The starting design is a 70-residue minibinder against a CENP-V/GFA domain-containing protein. Its second helix and the loop before it lie against the target's N-terminal segment and a patch of strands, while the end of its third helix and the following loop hold a target loop. All structures here are computed rather than measured, and each mutation's effect is inferred from how a model rates the predicted interface.

Target sequence: MTANAKPEIELRANCACGEVTLSVAGRIRSMFMCSCEDCQRATGTGHSTVALARPADVTVTGPTASFARPAHSGATLTRWFCPACGTPLYAQSSRAPDLLMLPVGLFGSSADWFAPNQLIFARSHHEWDALPDGLPQHDTYRDPETPR

Starting binder: HYNFPTVEEFDAADYDIFEYTYIIRRYRLQYAEKSGAPISPEIEAALKKLDPVLTAETMREFLKLIEEQQ

Folding the sequences together gives this model.
């Protein structure tokens, strides 16, 4: 098995109102898109676009608020956002304490490094939501199909 | 047969969390195909640690036990 790409970046992003700055400097650990219903609700779009980073590589300056909810897996999912403008900043699953989930759109025009290695929960994908073709892996969580 | 990485190979490859999940699934499938016997108590305990917390450290603990079986 060949390891997934891990681009080295050094970037700064602001929330929409400018009161919060997120800086990341280090190697991105993984990159994916997720079409699960929670990601759809959290983003207001058909899927999330996520880069995983080590917490030590991320610095957040300014006021933040958070919302936590249990996932079906039993993990707790927490999202942080700017309380003034609502811009999403990062998230974390209790299952993966060594990783932060960065919404790639936060970096705006500086997001050219993003190359998702897989789509997860593609089964929840809407036809109107065009996703990249030909990704090397699809991670679908459904029962094995009965032979025909 | 899938060849499981040694701890040294795992560290050098710098896998991501989705690759961790793939390795775990391959172990369960390959073990079930080979032996039909239950997974050893030591390996079962290591697998149970991976359910709530999936990190490089918990993966190393699991892979070390697989490596020692060979």
């Amino acid at each position: 098995m060949t390891a997934n790409a891990k681009p080295e970046i050094e970037l700064r992003a602001n929330c929409a109102c400018g009161e919060v700055t997120l800086s990341v400097a280090g190697r991105i650990r993984s990159m994916f898109m997720c079409s699960c219903e929670d990601c759809q609700r959290a983003t207001g779009t058909g899927h999330s676009t996520v880069a995983l980073a080590r917490p030590a590589d991320v610095t957040v300056t300014g006021p933040t608020a958070s919302f936590a909810r249990p996932a079906h897996s039993g993990a707790t999912l927490t999202r942080w956002f700017c309380p003034a403008c609502g811009t999403p900043l990062y998230a974390q699953s209790s299952r993966a304490p060594d990783l932060l989930m960065l919404p790639v759109g936060l970096f705006g025009s500086s997001a050219d490094w993003f190359a998702p290695n897989q789509l997860i929960f593609a089964r929840s994908h809407h036809e109107w939501d065009a996703l990249p073709d030909g990704l090397p892996q699809h991670d679908t969580y459904r029962d094995p199909e009965t032979p025909r | 047969h899938y060849n499981f990485p040694t701890v040294e190979e795992f560290d050098a490859a710098d896998y991501d969390i989705f690759e961790y999940t793939y390795i775990i699934r391959r172990y369960r499938l390959q073990y079930a195909e080979k032996s039909g016997a239950p997974i050893s108590p030591e390996i079962e305990a290591a697998l149970k640690k991976l359910d709530p917390v999936l990190t490089a450290e918990t993966m190393r603990e699991f892979l070390k036990l697989i490596e020692e079986q060979q």

## I17L + E19Q

Binder Ile17 rests on target Leu99, and binder Glu19 meets target Met1, Ala3 and Asn4. What does I17L + E19Q do?

Prediction: The pair is computed to be unfavorable, with no reliable placement on the target. Altered branching or lost charge could be responsible.

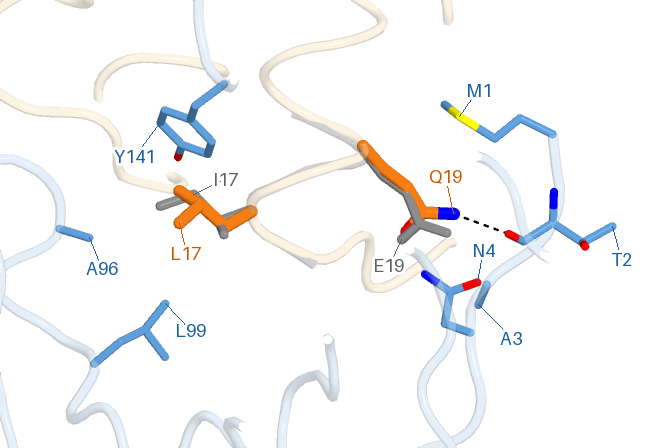
I17L + E19Q near target Met1, Asn4 and Leu99, with old side chains gray, new ones orange and target residues blue. Only one of the repeated predictions is pictured each time, with dashes for its possible hydrogen bonds; a bond that most other predictions lack is treated as absent in the text.

## L54E

Binder Leu54 hydrogen-bonds to target Arg95, backbone to backbone. How does L54E fare?

Prediction: It is predicted to impair binding severely, leaving the binding mode uncertain. Glutamate offers the same backbone groups, so its charged side chain may instead unsettle the loop.

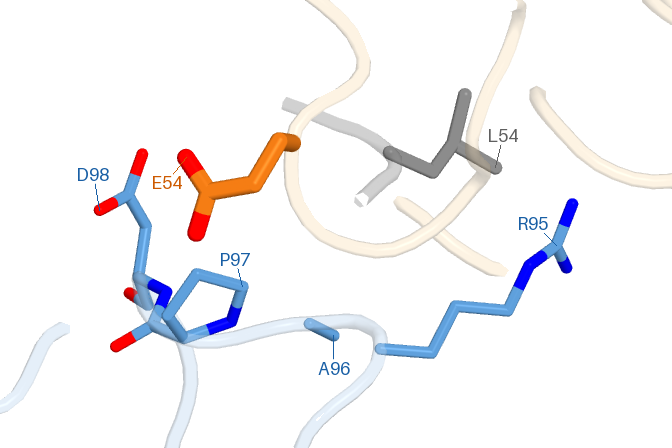
L54E overlaid on the earlier pose, near target Arg95, Pro97 and Asp98.

## E19S

Binder Glu19 lies along the target's N-terminus and bonds to the backbone of target Asn4. What follows from E19S?

Prediction: Computed binding is about the same. Ser19 makes no lasting contact and binder Tyr15 releases target Met1 and Ala3, suggesting these contacts are dispensable. Glu19 stays.

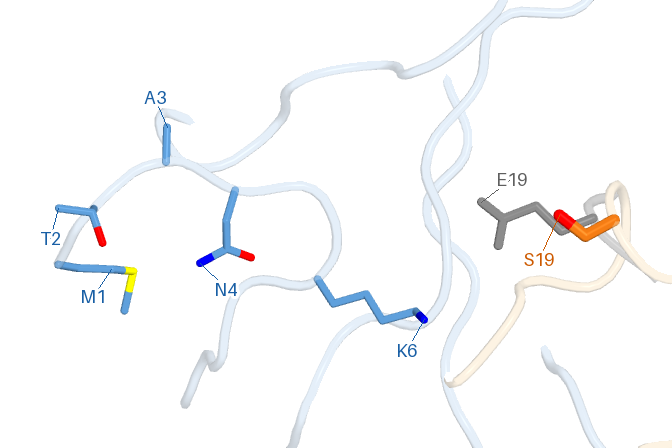
E19S beside target Met1, Ala3 and Asn4.

## V53Q

Binder Val53, in a loop, sits against target Pro97. What is the effect of V53Q?

Prediction: The mutation is computed to be strongly unfavorable, and no dependable complex emerges. The proline ring probably suits a compact nonpolar neighbor better than a flexible amide.

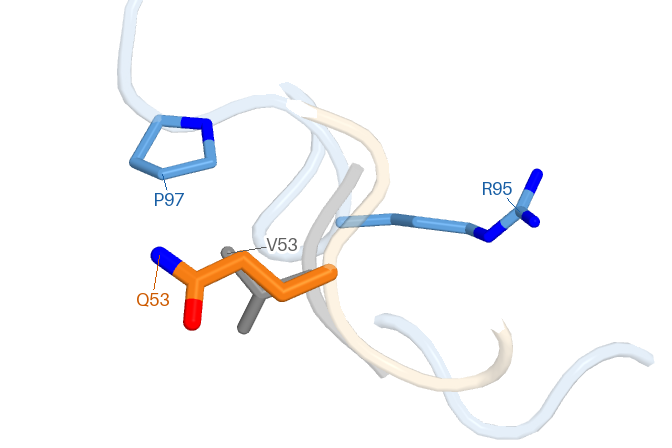
V53Q overlaid on the earlier pose, near target Arg95 and Pro97.

## F18Y + Y22F

On the binder's second helix, Phe18 nestles among target Ser30, Phe32, Gln118 and Ile120, and Tyr22 touches target Met1. What happens when F18Y + Y22F moves a hydroxyl between the rings?

Prediction: The exchange is predicted to impair binding greatly, and the mutant's position is uncertain. Burying a hydroxyl at position 18 may be costly, though neither mutation is tested alone.

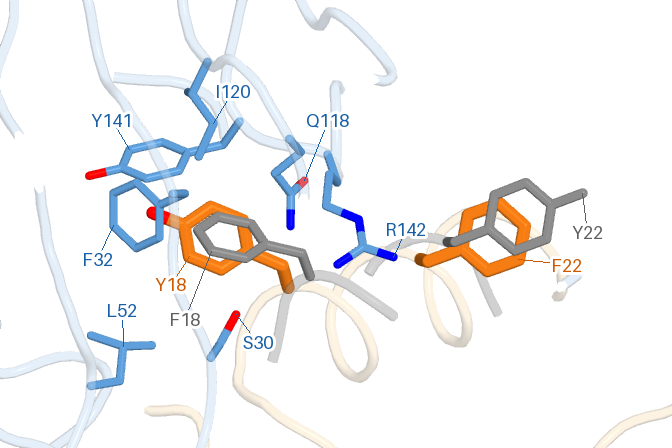
F18Y + Y22F with target Ser30, Phe32, Ile120 and Tyr141.

## D16Y + E19M

The binder's loop residue Asp16 hydrogen-bonds to target Asn4, Ser30 and Asn117, while its Glu19 meets the target's N-terminus. How does D16Y + E19M compare?

Prediction: This mutant is computed to be highly unfavorable and has no clear docking. A bulky ring may disrupt the aspartate's polar network, but methionine's share is unknown.

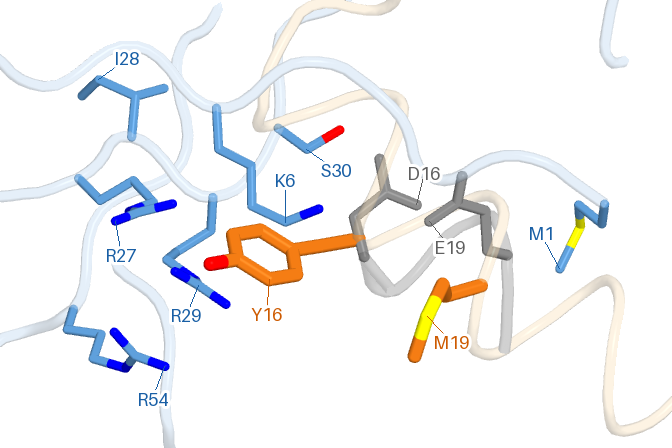
D16Y + E19M overlaid on the earlier pose, near target Met1, Arg29 and Ser30.

## D16E + I23V

D16E + I23V lengthens that aspartate and shortens binder Ile23, which touches target Met1. Does size matter here?

Prediction: Together they are predicted to impair binding, with no trustworthy arrangement. Charge is preserved, so reach or packing is the likelier cause.

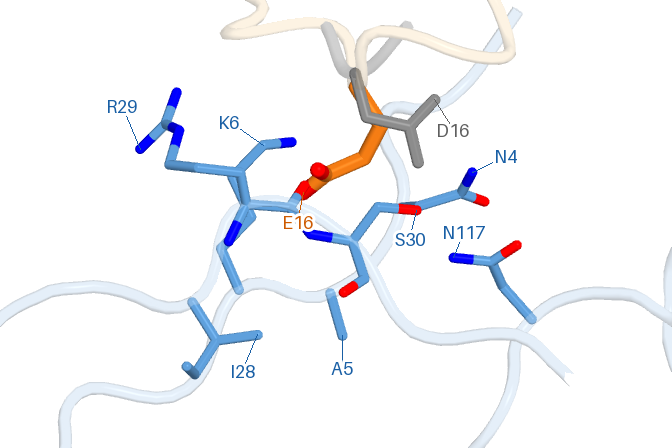
D16E overlaid on the earlier pose, near target Asn4, Ser30 and Asn117.

## D16H + F18D

Binder Asp16 and Phe18 both contact target Ser30. What comes of D16H + F18D?

Prediction: The combination is computed to be very unfavorable, and its placement is unresolved. It plausibly disturbs hydrogen bonds while bringing charge toward nonpolar target Phe32 and Ile120.

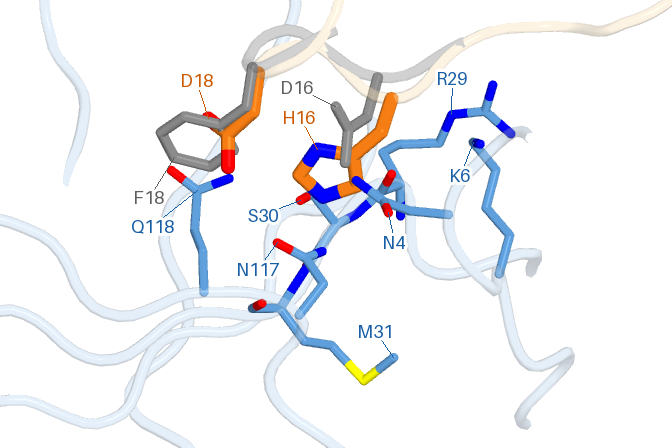
D16H + F18D overlaid on the earlier pose, near target Ser30, Asn117 and Gln118.

## F18L + V53P

Binder Phe18 covers the patch around target Phe32, and binder Val53 meets target Pro97. What about F18L + V53P?

Prediction: The pair is predicted to impair binding and gives no convincing fit. Both positions remain nonpolar, which suggests that shape matters too.

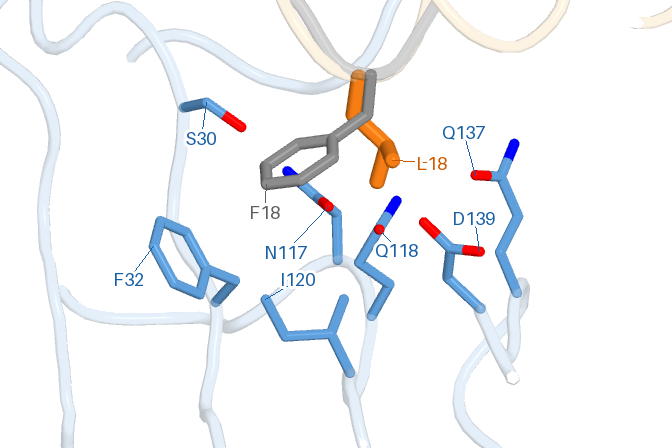
F18L overlaid on the earlier pose, near target Phe32, Gln118 and Ile120.

## T21D

Thr21, on the binder's second helix, has no persistent target partner. What does T21D change?

Prediction: It is predicted to improve binding, and this mutant replaces the start as the working design. Asp21 forms a salt bridge with target Arg95, a likely source of the gain. Binder Tyr22 also reaches target Arg142, and binder Arg25 meets target Tyr141.

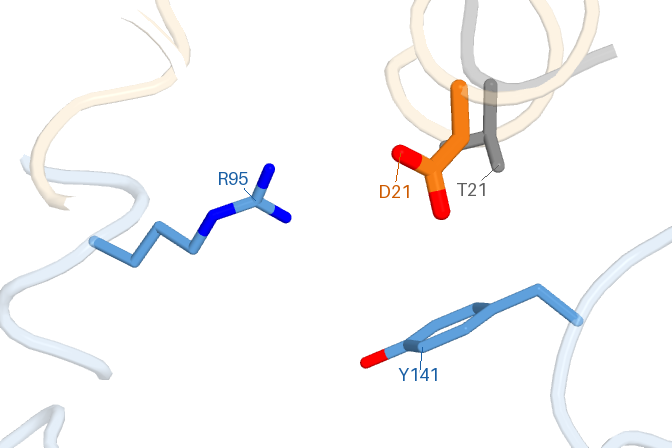
T21D with target Arg95 and Tyr141.

## I17V + R25A

Binder Ile17 now touches target Ala96 and Leu99, while binder Arg25 lies against target Tyr141 and Pro144. How does I17V + R25A fare?

Prediction: Shortening both is computed to be strongly unfavorable, leaving the docking in doubt. Lost packing at either site could explain it.

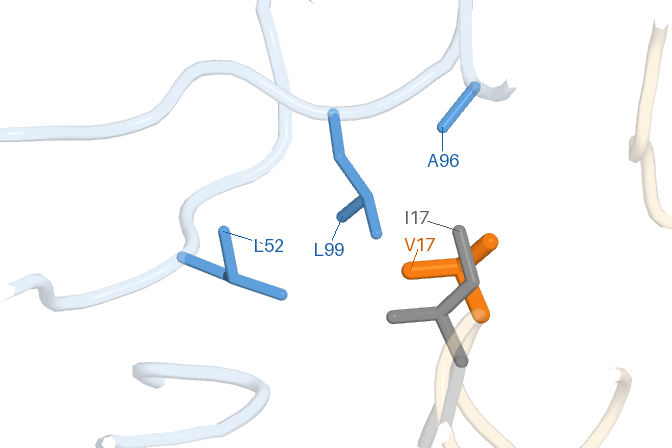
I17V with target Leu52, Ala96 and Leu99.

## R25I

What if R25I alone replaces the binder arginine beside target Tyr141 and Pro144?

Prediction: The mutation is predicted to impair binding sharply, with no reliable binding mode. A short, branched hydrocarbon probably lacks the reach and polarity this target loop suits.

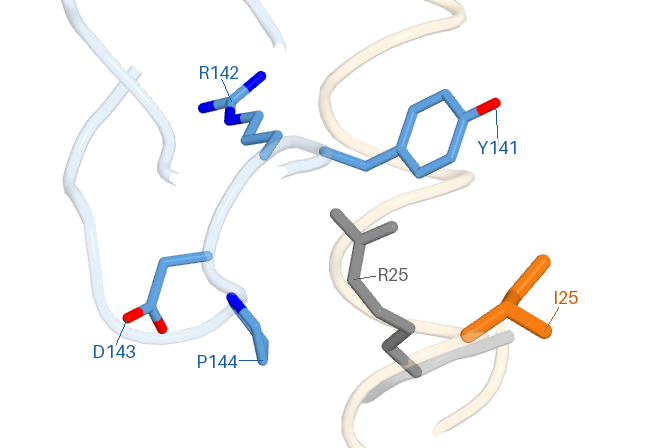
R25I overlaid on the earlier pose, near target Tyr141, Asp143 and Pro144.

## R28K

Arg28, further along the binder's second helix, makes no sustained target contact. Does R28K make a difference?

Prediction: It is computed to be favorable and joins T21D in the working design. Lys28 has no regular partner either, so the contacts do not explain the gain.

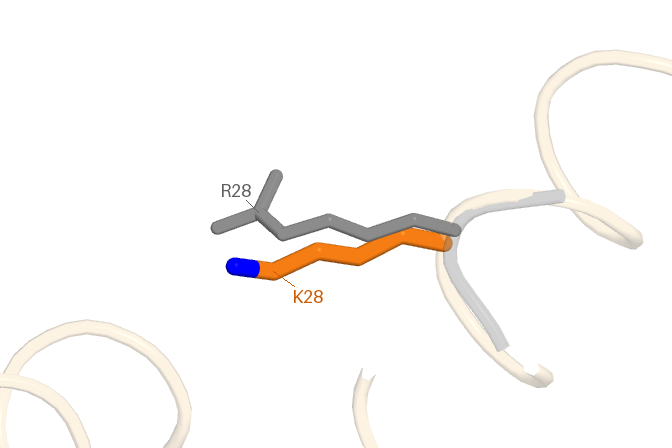
R28K, with no target residue close enough to draw.

## Y22H

Binder Tyr22 now spans target Met1, Arg142 and Pro144. What does Y22H do?

Prediction: Histidine is predicted to impair binding. It holds no stable contact, and the binder shifts, losing some packing on the target's N-terminus while gaining polar links to target Asn117 and Arg95. The smaller ring may be unable to bridge the gap.

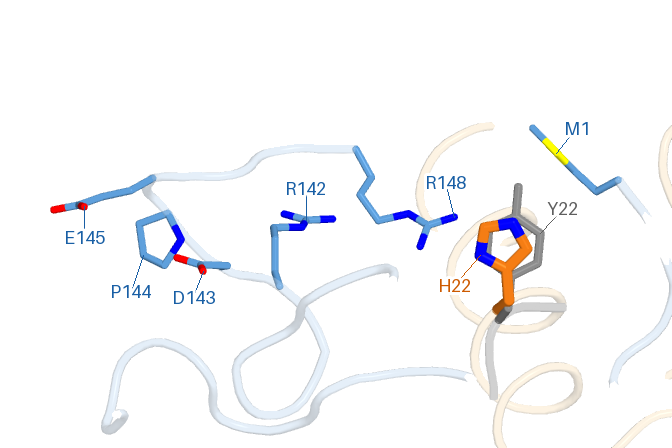
Y22H with target Met1, Arg142 and Pro144.

## E19D

Binder Glu19 contacts target Met1, Ala3 and the Asn4 backbone. How does E19D compare?

Prediction: Modelled binding is essentially unchanged, and Glu19 is retained. Asp19 only grazes target Arg142. Binder Tyr15 and Asp16 lose some contacts with the target's N-terminus, perhaps offset by a new salt bridge from binder Asp14 to target Lys6.

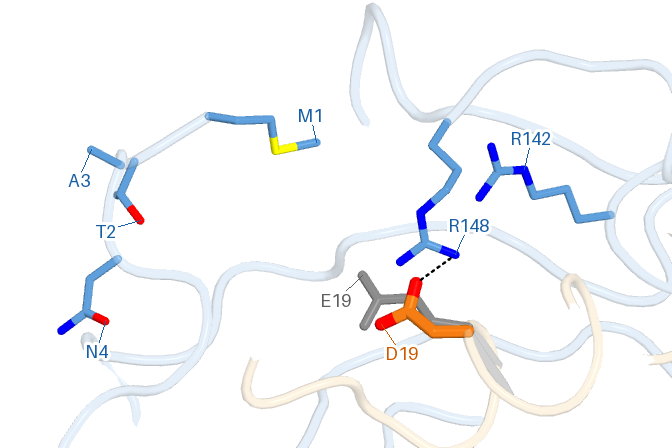
E19D with target Met1, Ala3, Asn4 and Arg142.

## R26S + P52T

Binder Arg26 brushes target Pro144, Glu145 and Thr146, and Pro52, ending the binder's third helix, skims target Ser94 and Arg95. What follows from R26S + P52T?

Prediction: The pair is predicted to improve binding, and both enter the working design. Their own contacts stay faint, while binder Tyr22 gains target Asp143. The benefit may be indirect and cannot be assigned to either mutation.

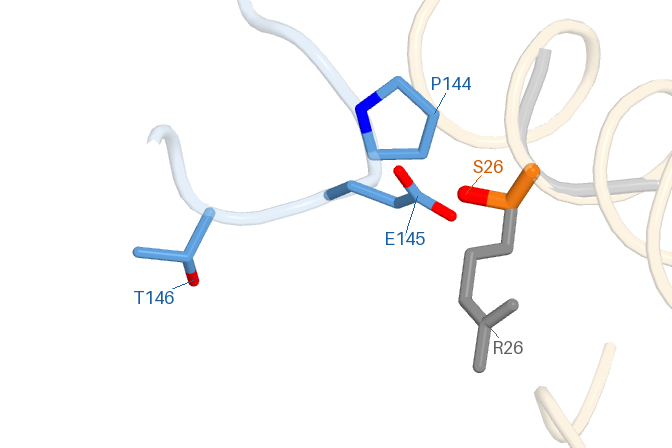
R26S with target Pro144, Glu145 and Thr146.

## D16Y

Binder Asp16 now hydrogen-bonds to target Asn4 and Ser30. What does D16Y do by itself?

Prediction: It is computed to be highly unfavorable. Tyr16 lies against target Asn4, Ser30 and Asn117 and bonds to target Gln118, but the aspartate's hydrogen bonds vanish and binder Tyr15 leaves the target's N-terminus. Gains elsewhere apparently cannot replace the small acid's fit.

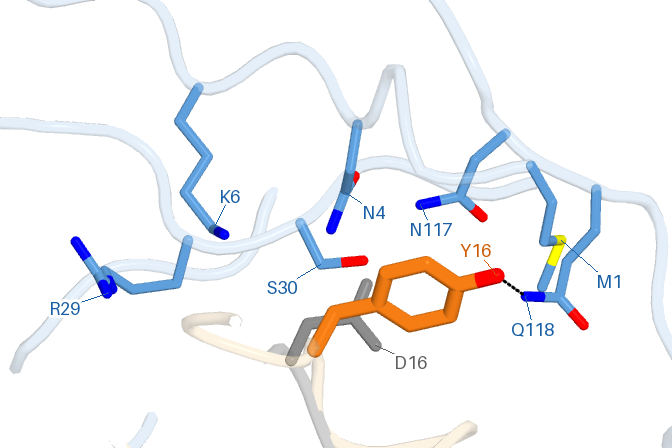
D16Y with target Asn4, Ser30, Asn117 and Gln118.

## I23L

Binder Ile23 leans on target Met1. Does I23L alter the picture?

Prediction: The swap is computed to be neutral and is not kept. Leu23 makes the same contact, so either branching pattern seems adequate.

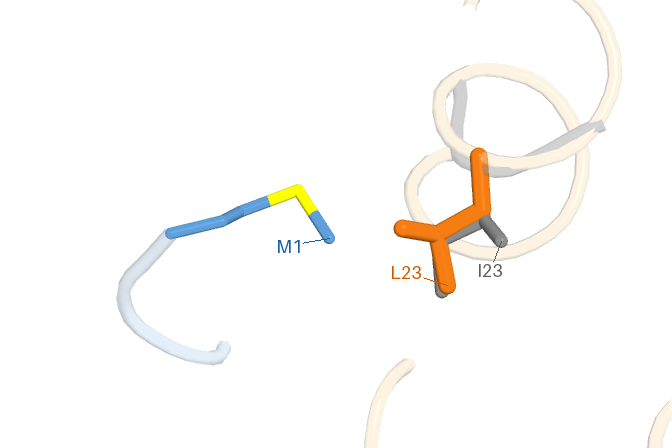
I23L beside target Met1.

## R25N

Binder Arg25 now engages three target residues: Arg142 by a hydrogen bond to its backbone, Asp143 by a salt bridge and Pro144 by packing. How does R25N fare?

Prediction: Asparagine is predicted to impair binding. It keeps the hydrogen bond, but loses the salt bridge and packing, which probably outweighs a renewed bridge from binder Asp21 to target Arg95.

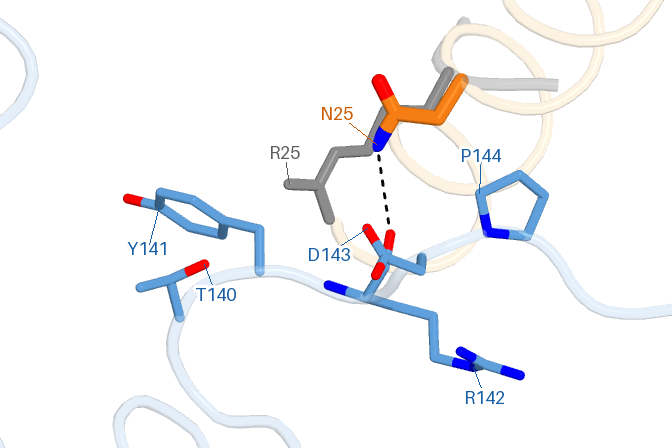
R25N with target Arg142, Asp143 and Pro144.

## What does this target want from a binder?

The best design carries T21D + R26S + R28K + P52T and is predicted to bind far better than the start, with a confidently modelled interface.

Final binder: HYNFPTVEEFDAADYDIFEYDYIIRSYKLQYAEKSGAPISPEIEAALKKLDTVLTAETMREFLKLIEEQQ

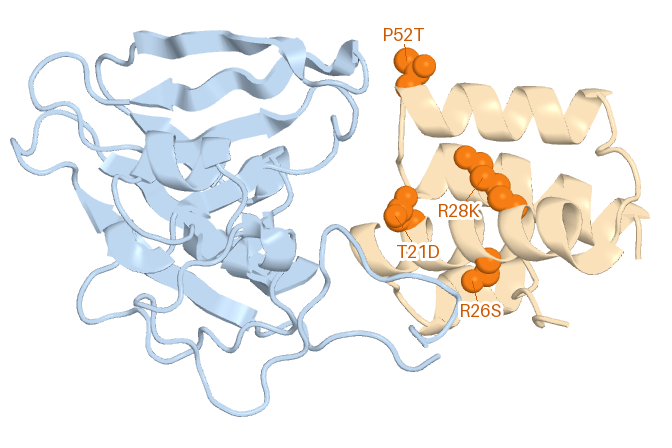
The whole final complex, with the target pale blue, the binder pale orange and side chains that differ from the start as orange spheres.

The predictions favor a small acid at binder position 16, bonding to target Asn4 and Ser30, and a long, positive side chain at 25, reaching target Asp143 and Pro144. Binder Tyr22 supplies a large ring between that loop and target Met1. Nonpolar binder Ile17 and Phe18 appear suited to target Leu99 and the Phe32 patch, although they are changed only in double mutants.

Around target Arg95 and Pro97, the predictions favor backbone hydrogen bonds from binder positions 50, 51 and 54, with nonpolar side chains at 53 and 54. Aspartate is favored at binder position 21, though its salt bridge comes and goes and is not a steady feature of the final model.

Binder positions 19 and 23 tolerate the single mutations tried, while Lys28 and the Ser26 and Thr52 pair are favored with little direct contact. The changes the predictions warn against most strongly are a bulky ring at 16, a branched hydrocarbon at 25, a long polar side chain at 53 and an acid at 54.